Client: One isoleucine on this target meets both helices of my 63-residue minibinder. The target is a RelE/ParE family toxin from a type II toxin-antitoxin system in Gammaproteobacteria.

Target sequence: MRAYRLSPQAEQTLQDIIGWTIDHFGIDQAVKYKDQLIARLASLAAEEAPHGRPCNILLAGKRHGTDLEYYCEGRHYIIYSNSPDALLVLDFVHGSRDLETIIQDLSKSR

Starting binder: QKKLKELRKEFEKIVKKFLKEFSKIQKKIKKSGDPEARQKLREMFWIFFRIDYRLDSMERAAQ

The predicted pose of the binder on its target:
């Protein structure tokens, strides 16, 4: 099956998410949420439904597209790109944040 | 394949023991409010979680 990998930024964000969960909800809830996120990453890497959406939808009006996709799992968007041998997780974004602006910034830096 | 499965089994034994200790430590932190202890707990949990998801990814690639 296709693997998934996290960028250094995605790892730092995930560490912050899990730490926040420990602080506010405790160890048991942190274990549950990390299992939930990992299961989603595995499903996306295996190209199993439900599928993520192309970030190009969020860049309407821009000339330059991106190969990025996103998926909303729990309280966070997972931002990733596909390659034949791996799903590459670029970041996690809290669901309350302006995803369109964040995707625009990530697309410029690629 | 078989070595990854054996490694997973040993890791799960370690995690189970440490989850019990993490819960005890968290209880003490709630009573004391010690911010340094809270940060160390987050860091220790992250070490095990990082190993866990990296191992999960390797296991999938081997399948």
């Amino acid at each position: 099956m296709r693997a998934y990998r996290l960028s250094p930024q995605a790892e730092q964000t995930l560490q912050d998410i899990i730490g926040w969960t420990i602080d506010h909800f405790g160890i048991d809830q942190a274990v549950k949420y990390k299992d939930q996120l990992i299961a989603r990453l595995a499903s996306l890497a295996a190209e199993e439904a439900p599928h993520g959406r192309p970030c190009n939808i969020l860049l309407a009006g821009k000339r330059h597209g991106t190969d990025l996709e996103y998926y909303c799992e729990g309280r966070h968007y997972i931002i990733y790109s596909n390659s034949p041998d791996a799903l590459l997780v670029l970041d996690f974004v809290h669901g309350s944040r302006d995803l369109e602006t964040i995707i625009q910034d990530l697309s410029k830096s690629r | 394949q078989k070595k990854l499965k054996e490694l997973r089994k040993e890791f799960e034994k370690i995690v189970k023991k440490f989850l019990k200790e993490f819960s005890k430590i968290q209880k003490k932190i709630k009573k004391s409010g010690d911010p340094e202890a809270r940060q160390k707990l987050r860091e220790m949990f992250w070490i095990f979680f990082r190993i866990d998801y990296r191992l999960d990814s390797m296991e999938r690639a081997a399948q």

Consultant: That is target I27. Every structure and binding outcome here is computed, not measured. Each mutant is compared with the template, the best binder so far.

Client: Take F22V, R42H and Y53Q. Binder F22 touches target I27, R42 forms a salt bridge with target D23, and Y53 contacts target Y4, L6, E11 and I38. Does this mutant hold on as well?

Consultant: No, it is predicted to hold far less well. The pose shifts. V22 still touches I27, but H42 offers D23 only a hydrogen bond, and Q53 keeps only Y4. Any of the substitutions could be responsible.

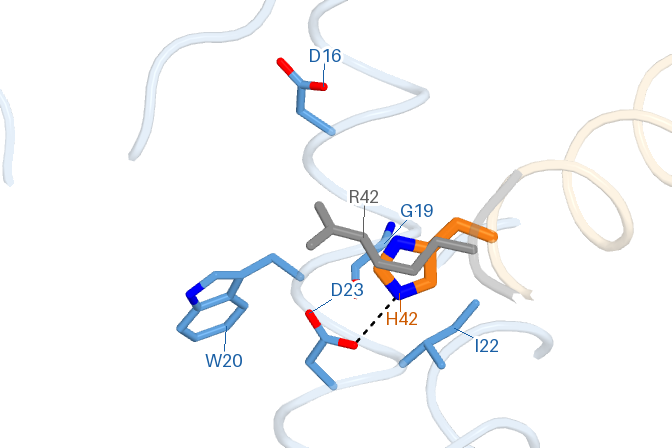
R42H beside target G19, I22 and D23, with the old side chain gray, the new one orange and target residues blue. The close-ups each come from a single predicted structure, whose polar contacts are dashed; the text counts only contacts that most of the models share.

Client: Describe binding with L19Y and D52E. In the first helix, L19 rests on target V31; in the second, D52 pairs with target K34.

Consultant: Modelled binding is tighter, so this becomes the template. Y19 reaches both V31 and K34, while E52 keeps the salt bridge. The ring's extra coverage may help, though the substitutions are not separated.

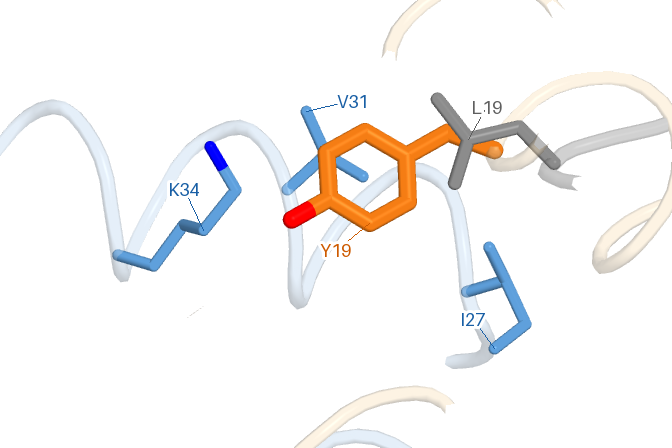
L19Y with target I27, V31 and K34.

Client: Are F49L, S57E and A61E bad news? F49 lies against target L14, I18, K34 and I38, S57 hydrogen-bonds to target Y4, and A61 grazes target M1 and A3.

Consultant: Yes, predicted binding suffers badly, and no reliable pose emerges. Leucine may underfill that hydrophobic patch, but this mutant alone cannot assign blame.

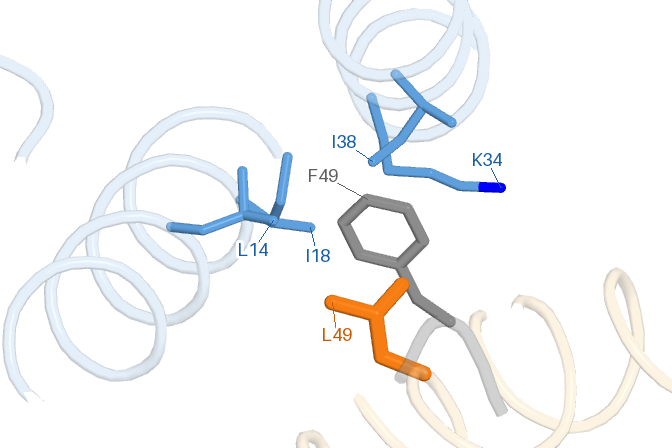
F49L with target L14, I18, K34 and I38.

Client: Do F45W and A61S bring stronger binding? F45 nestles among target I18, I22, I27, A30, V31 and K34, while A61 is peripheral.

Consultant: No, computed binding weakens greatly, with no trustworthy placement on the target. Tryptophan is plausibly too bulky for this spot.

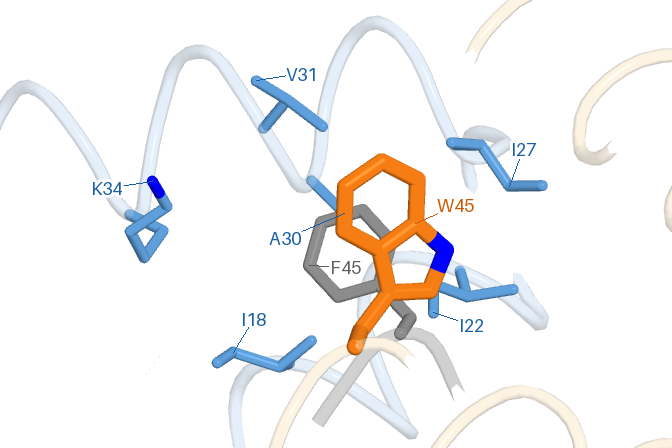
F45W among target I18, I22, I27, A30, V31 and K34.

Client: Imagine F45V there instead, with F22L and Q26S. F22 touches target I27, and Q26 hydrogen-bonds to the target backbone at I22 and I27. How would affinity compare?

Consultant: Expected affinity is much lower. V45 reaches only I22 and I27. L22 and S26 touch I27, but the backbone bonds vanish. Both shorter packing and lost polar anchoring could contribute.

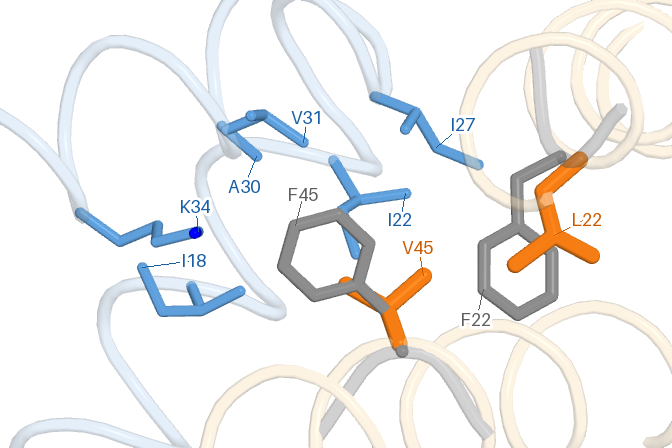
F45V and F22L with target I18, I22, I27 and V31.

Client: With F18A, S23D and A61E, does it still hold on? F18 has no lasting target contact, S23 touches target I27 and hydrogen-bonds to target D28, and A61 skims the target's N-terminus.

Consultant: Yes, it is predicted to hold even better, and all three carry forward. A18 and E61 make no stable contact, and binder D23 keeps I27 but brings its negative charge near D28. Binder R42 gains a hydrogen bond to target G19's backbone, while Q26 loses one. These contacts do not clearly explain the gain.

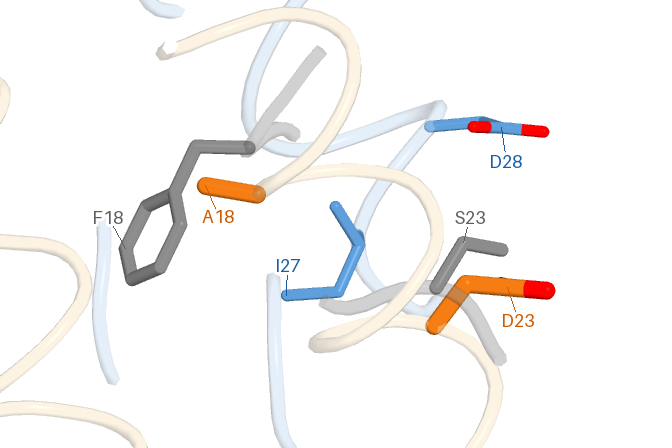
S23D and F18A, with target I27 and D28.

Client: Describe binding with F45I and W46T. F45 fills the patch around target I22 and V31, and W46 covers target E11, L14, Q15 and I18.

Consultant: It binds far more weakly in the prediction. I45 keeps only I22 and I27, and T46 only Q15. Small branched side chains probably cannot cover what the rings do.

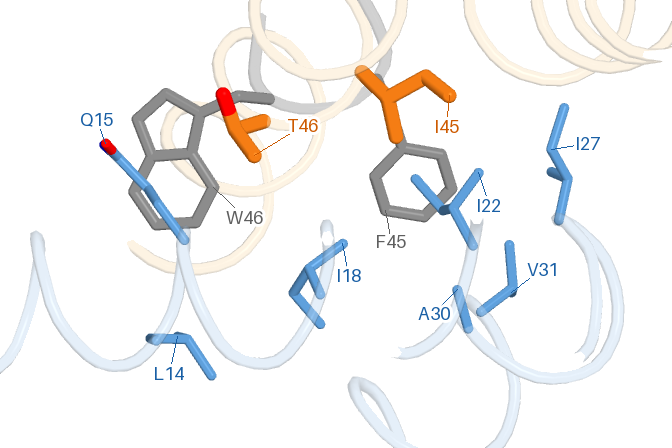
F45I and W46T with target L14, Q15, I18, I22 and I27.

Client: Are K30V and E52Q bad news? K30 hydrogen-bonds to target H24's backbone, and E52 pairs with target K34, close to target D35.

Consultant: No, the prediction is about neutral, and the template stays. V30 loses that contact, while Q52 hydrogen-bonds to K34. Giving up the salt bridge may be offset by removing repulsion from D35.

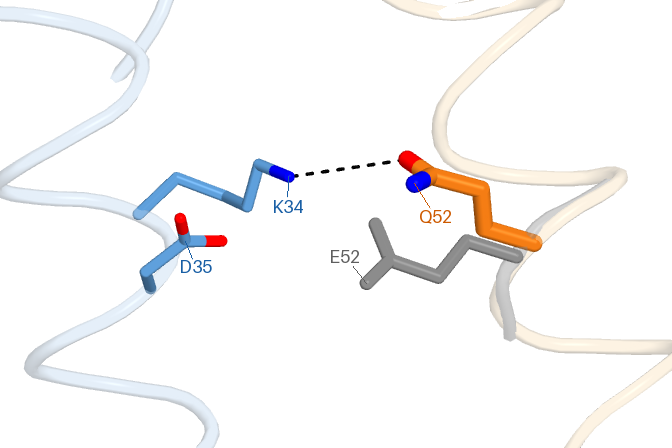
E52Q with target K34 and D35.

Client: Do L41F and R42H strengthen binding? L41 touches target I22, and R42 contacts target G19 and forms its salt bridge with target D23.

Consultant: No, modelled binding weakens. F41 adds target I27, and H42 keeps G19, adds I22 and hydrogen-bonds to D23. Histidine is mostly uncharged, so the lost salt bridge may outweigh the added packing.

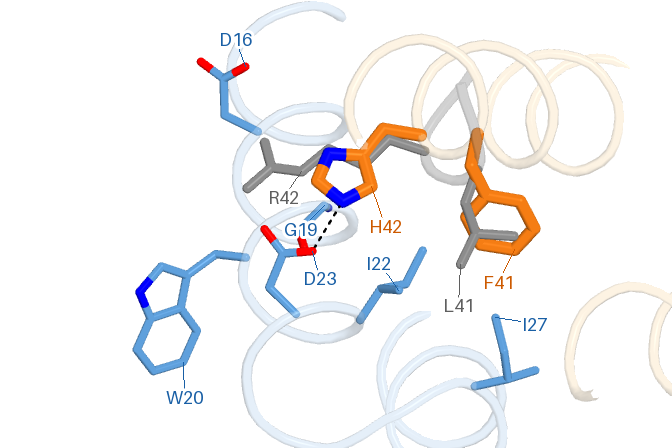
R42H and L41F with target G19, I22, D23 and I27.

Client: Imagine only F22I and L41N, where the old residues touch target I27 and I22, respectively. How would affinity compare?

Consultant: Predicted affinity is far lower, without a dependable pose. Removing a ring and adding a polar amide may disrupt this hydrophobic cluster.

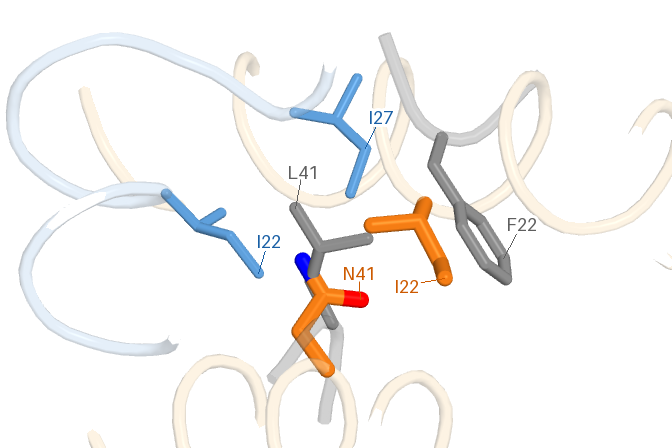
F22I and L41N with target I22 and I27.

Client: Does the F22L, R60A mutant hold on as well? F22 meets target I27, and R60 leans on target A3.

Consultant: No, it is expected to hold much less well. L22 retains I27, A60 hardly reaches A3, and binder R42 loses its bond to target G19's backbone. Those modest changes leave the size of the drop unexplained.

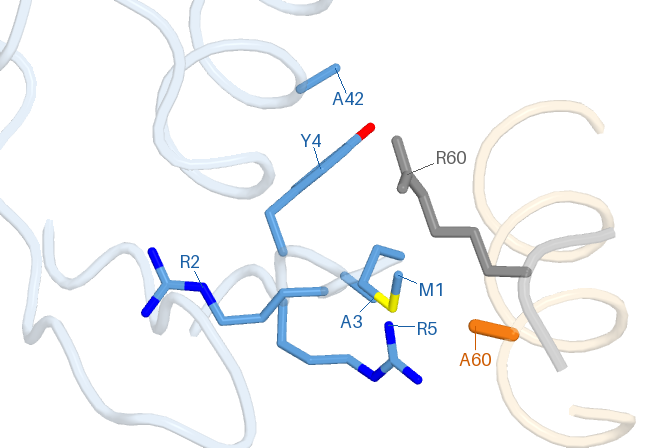
R60A with target M1, R2, A3 and A42.

Client: Describe binding with F22D and L41I, again replacing the contacts with target I27 and I22.

Consultant: Computed binding is far weaker, and no convincing complex forms. A charged aspartate is probably a poor partner for I27, though L41I may contribute.

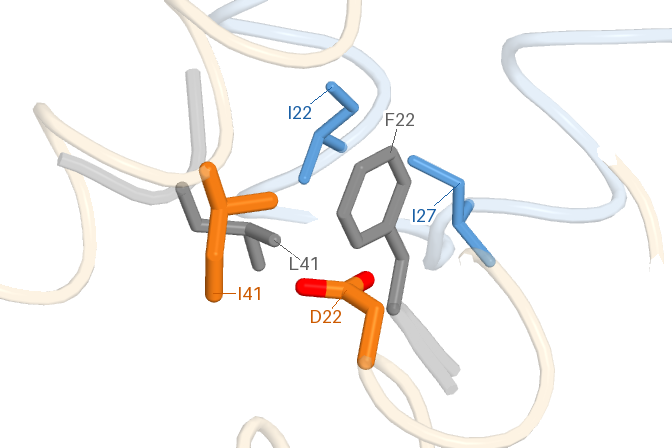
L41I and F22D with target I22 and I27.

Client: Are D23T and R60P bad news? Binder D23 sits by target I27 and D28, and R60 by target A3.

Consultant: Yes, predicted binding suffers heavily. T23 hydrogen-bonds to D28 but leaves I27, and P60 has no persistent contact. Proline may also distort the end of the second helix.

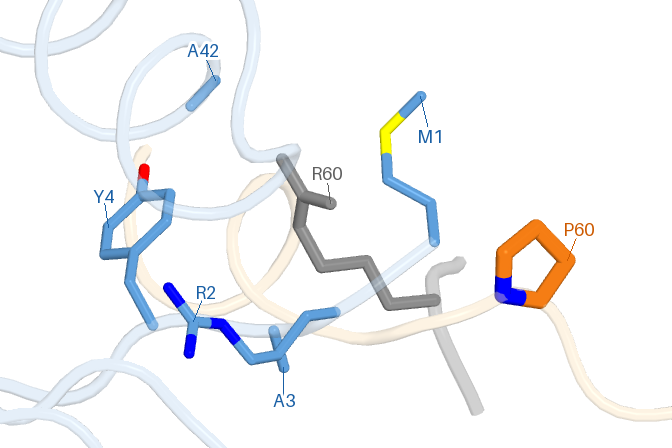
R60P with target M1, R2, A3 and A42.

Client: Do F49Y, R60W and Q63W bring stronger binding? F49 contacts target L6, L14, K34 and I38, R60 touches target A3, and Q63 brushes target M1.

Consultant: No, modelled binding falls sharply. Y49 loses L6, and neither tryptophan settles on the target. The hydroxyl may suit this nonpolar patch poorly, but losing R60 could matter too.

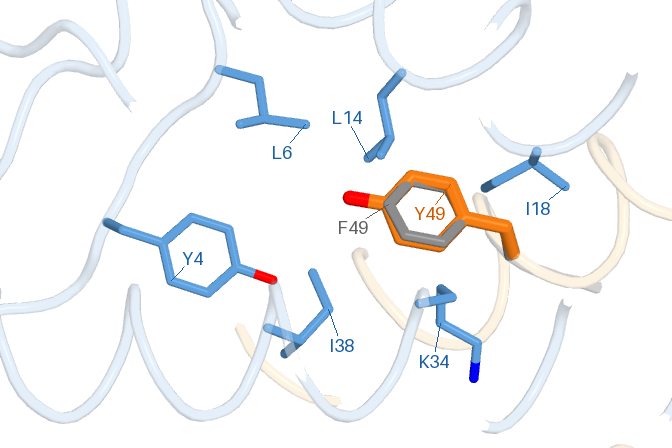
F49Y with target L6, L14, K34 and I38.

Client: Imagine F22Y and R38N. F22 rests on target I27, and R38 on target D23. How would affinity compare?

Consultant: Expected affinity is much lower, with no credible pose. The added hydroxyl may fit badly, or losing positive charge near D23 may hurt.

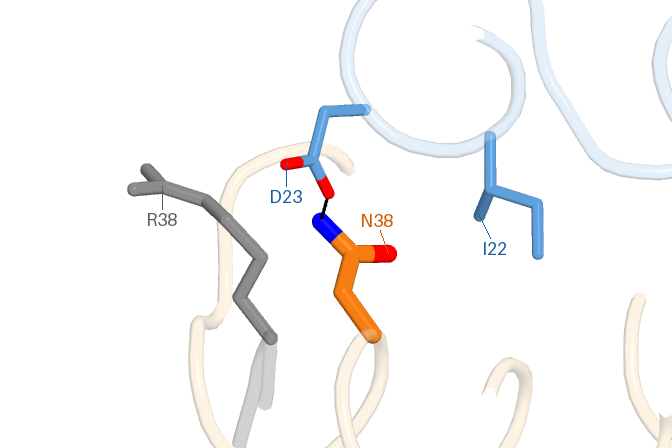
R38N with target I22 and D23.

Client: With Y53I and S57E, does it still hold on? Y53 now touches target Y4 and L6, bonding to L6's backbone, and S57 has no regular contact.

Consultant: Yes, and the prediction is better still, so both are kept. I53 settles against target I38, and E57 forms a salt bridge with target R5. Binder R50 also gains target E11, and D56 packs against Y4. Hydrophobic fit and charge pairing may both help. Since S57E and A61E each appear in an improved mutant, F49L looks the likelier cause of their earlier joint loss.

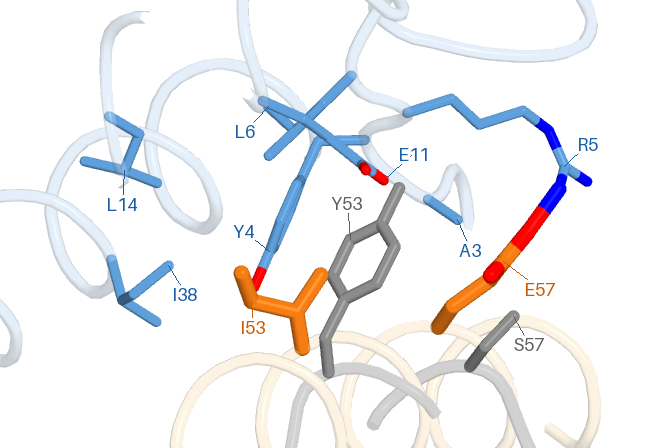
Y53I and S57E with target Y4, R5, L6 and I38.

Client: Which design is best overall?

Consultant: That last mutant, combining F18A, L19Y, S23D, D52E, Y53I, S57E and A61E. Its predicted binding is far better than the start's, with a confidently modelled interface.

Final binder: QKKLKELRKEFEKIVKKAYKEFDKIQKKIKKSGDPEARQKLREMFWIFFRIEIRLDEMEREAQ

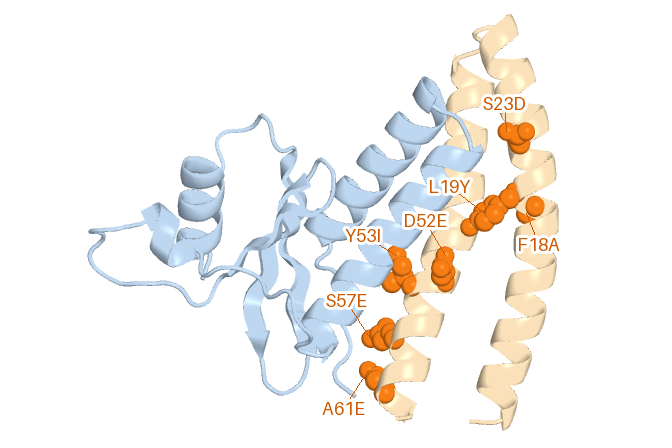
The final complex, with target pale blue, binder pale orange and side chains that differ from the start as orange spheres.

Client: What does this target want from a binder?

Consultant: The predictions favor an aromatic core: binder F45 among target I18, I22, I27 and V31, W46 over L14 and Q15, F49 against L14 and I38, and F22 on I27. Binder Y19, L41 and I53 extend that packing, and Q26 bonds to the target backbone.

Around the core, they favor complementary charges: binder R38 and R42 by target D23, R50 by target E11, and E57 and E61 by target R5. Binder R60 lies along the target's N-terminus, while position 52 appears to accept an acid or an amide opposite target K34.

They disfavor shrinking or enlarging the core rings, adding polarity at binder positions 22 or 41, and replacing R42 or R60. Every mutant combines substitutions, so these individual preferences remain inferences.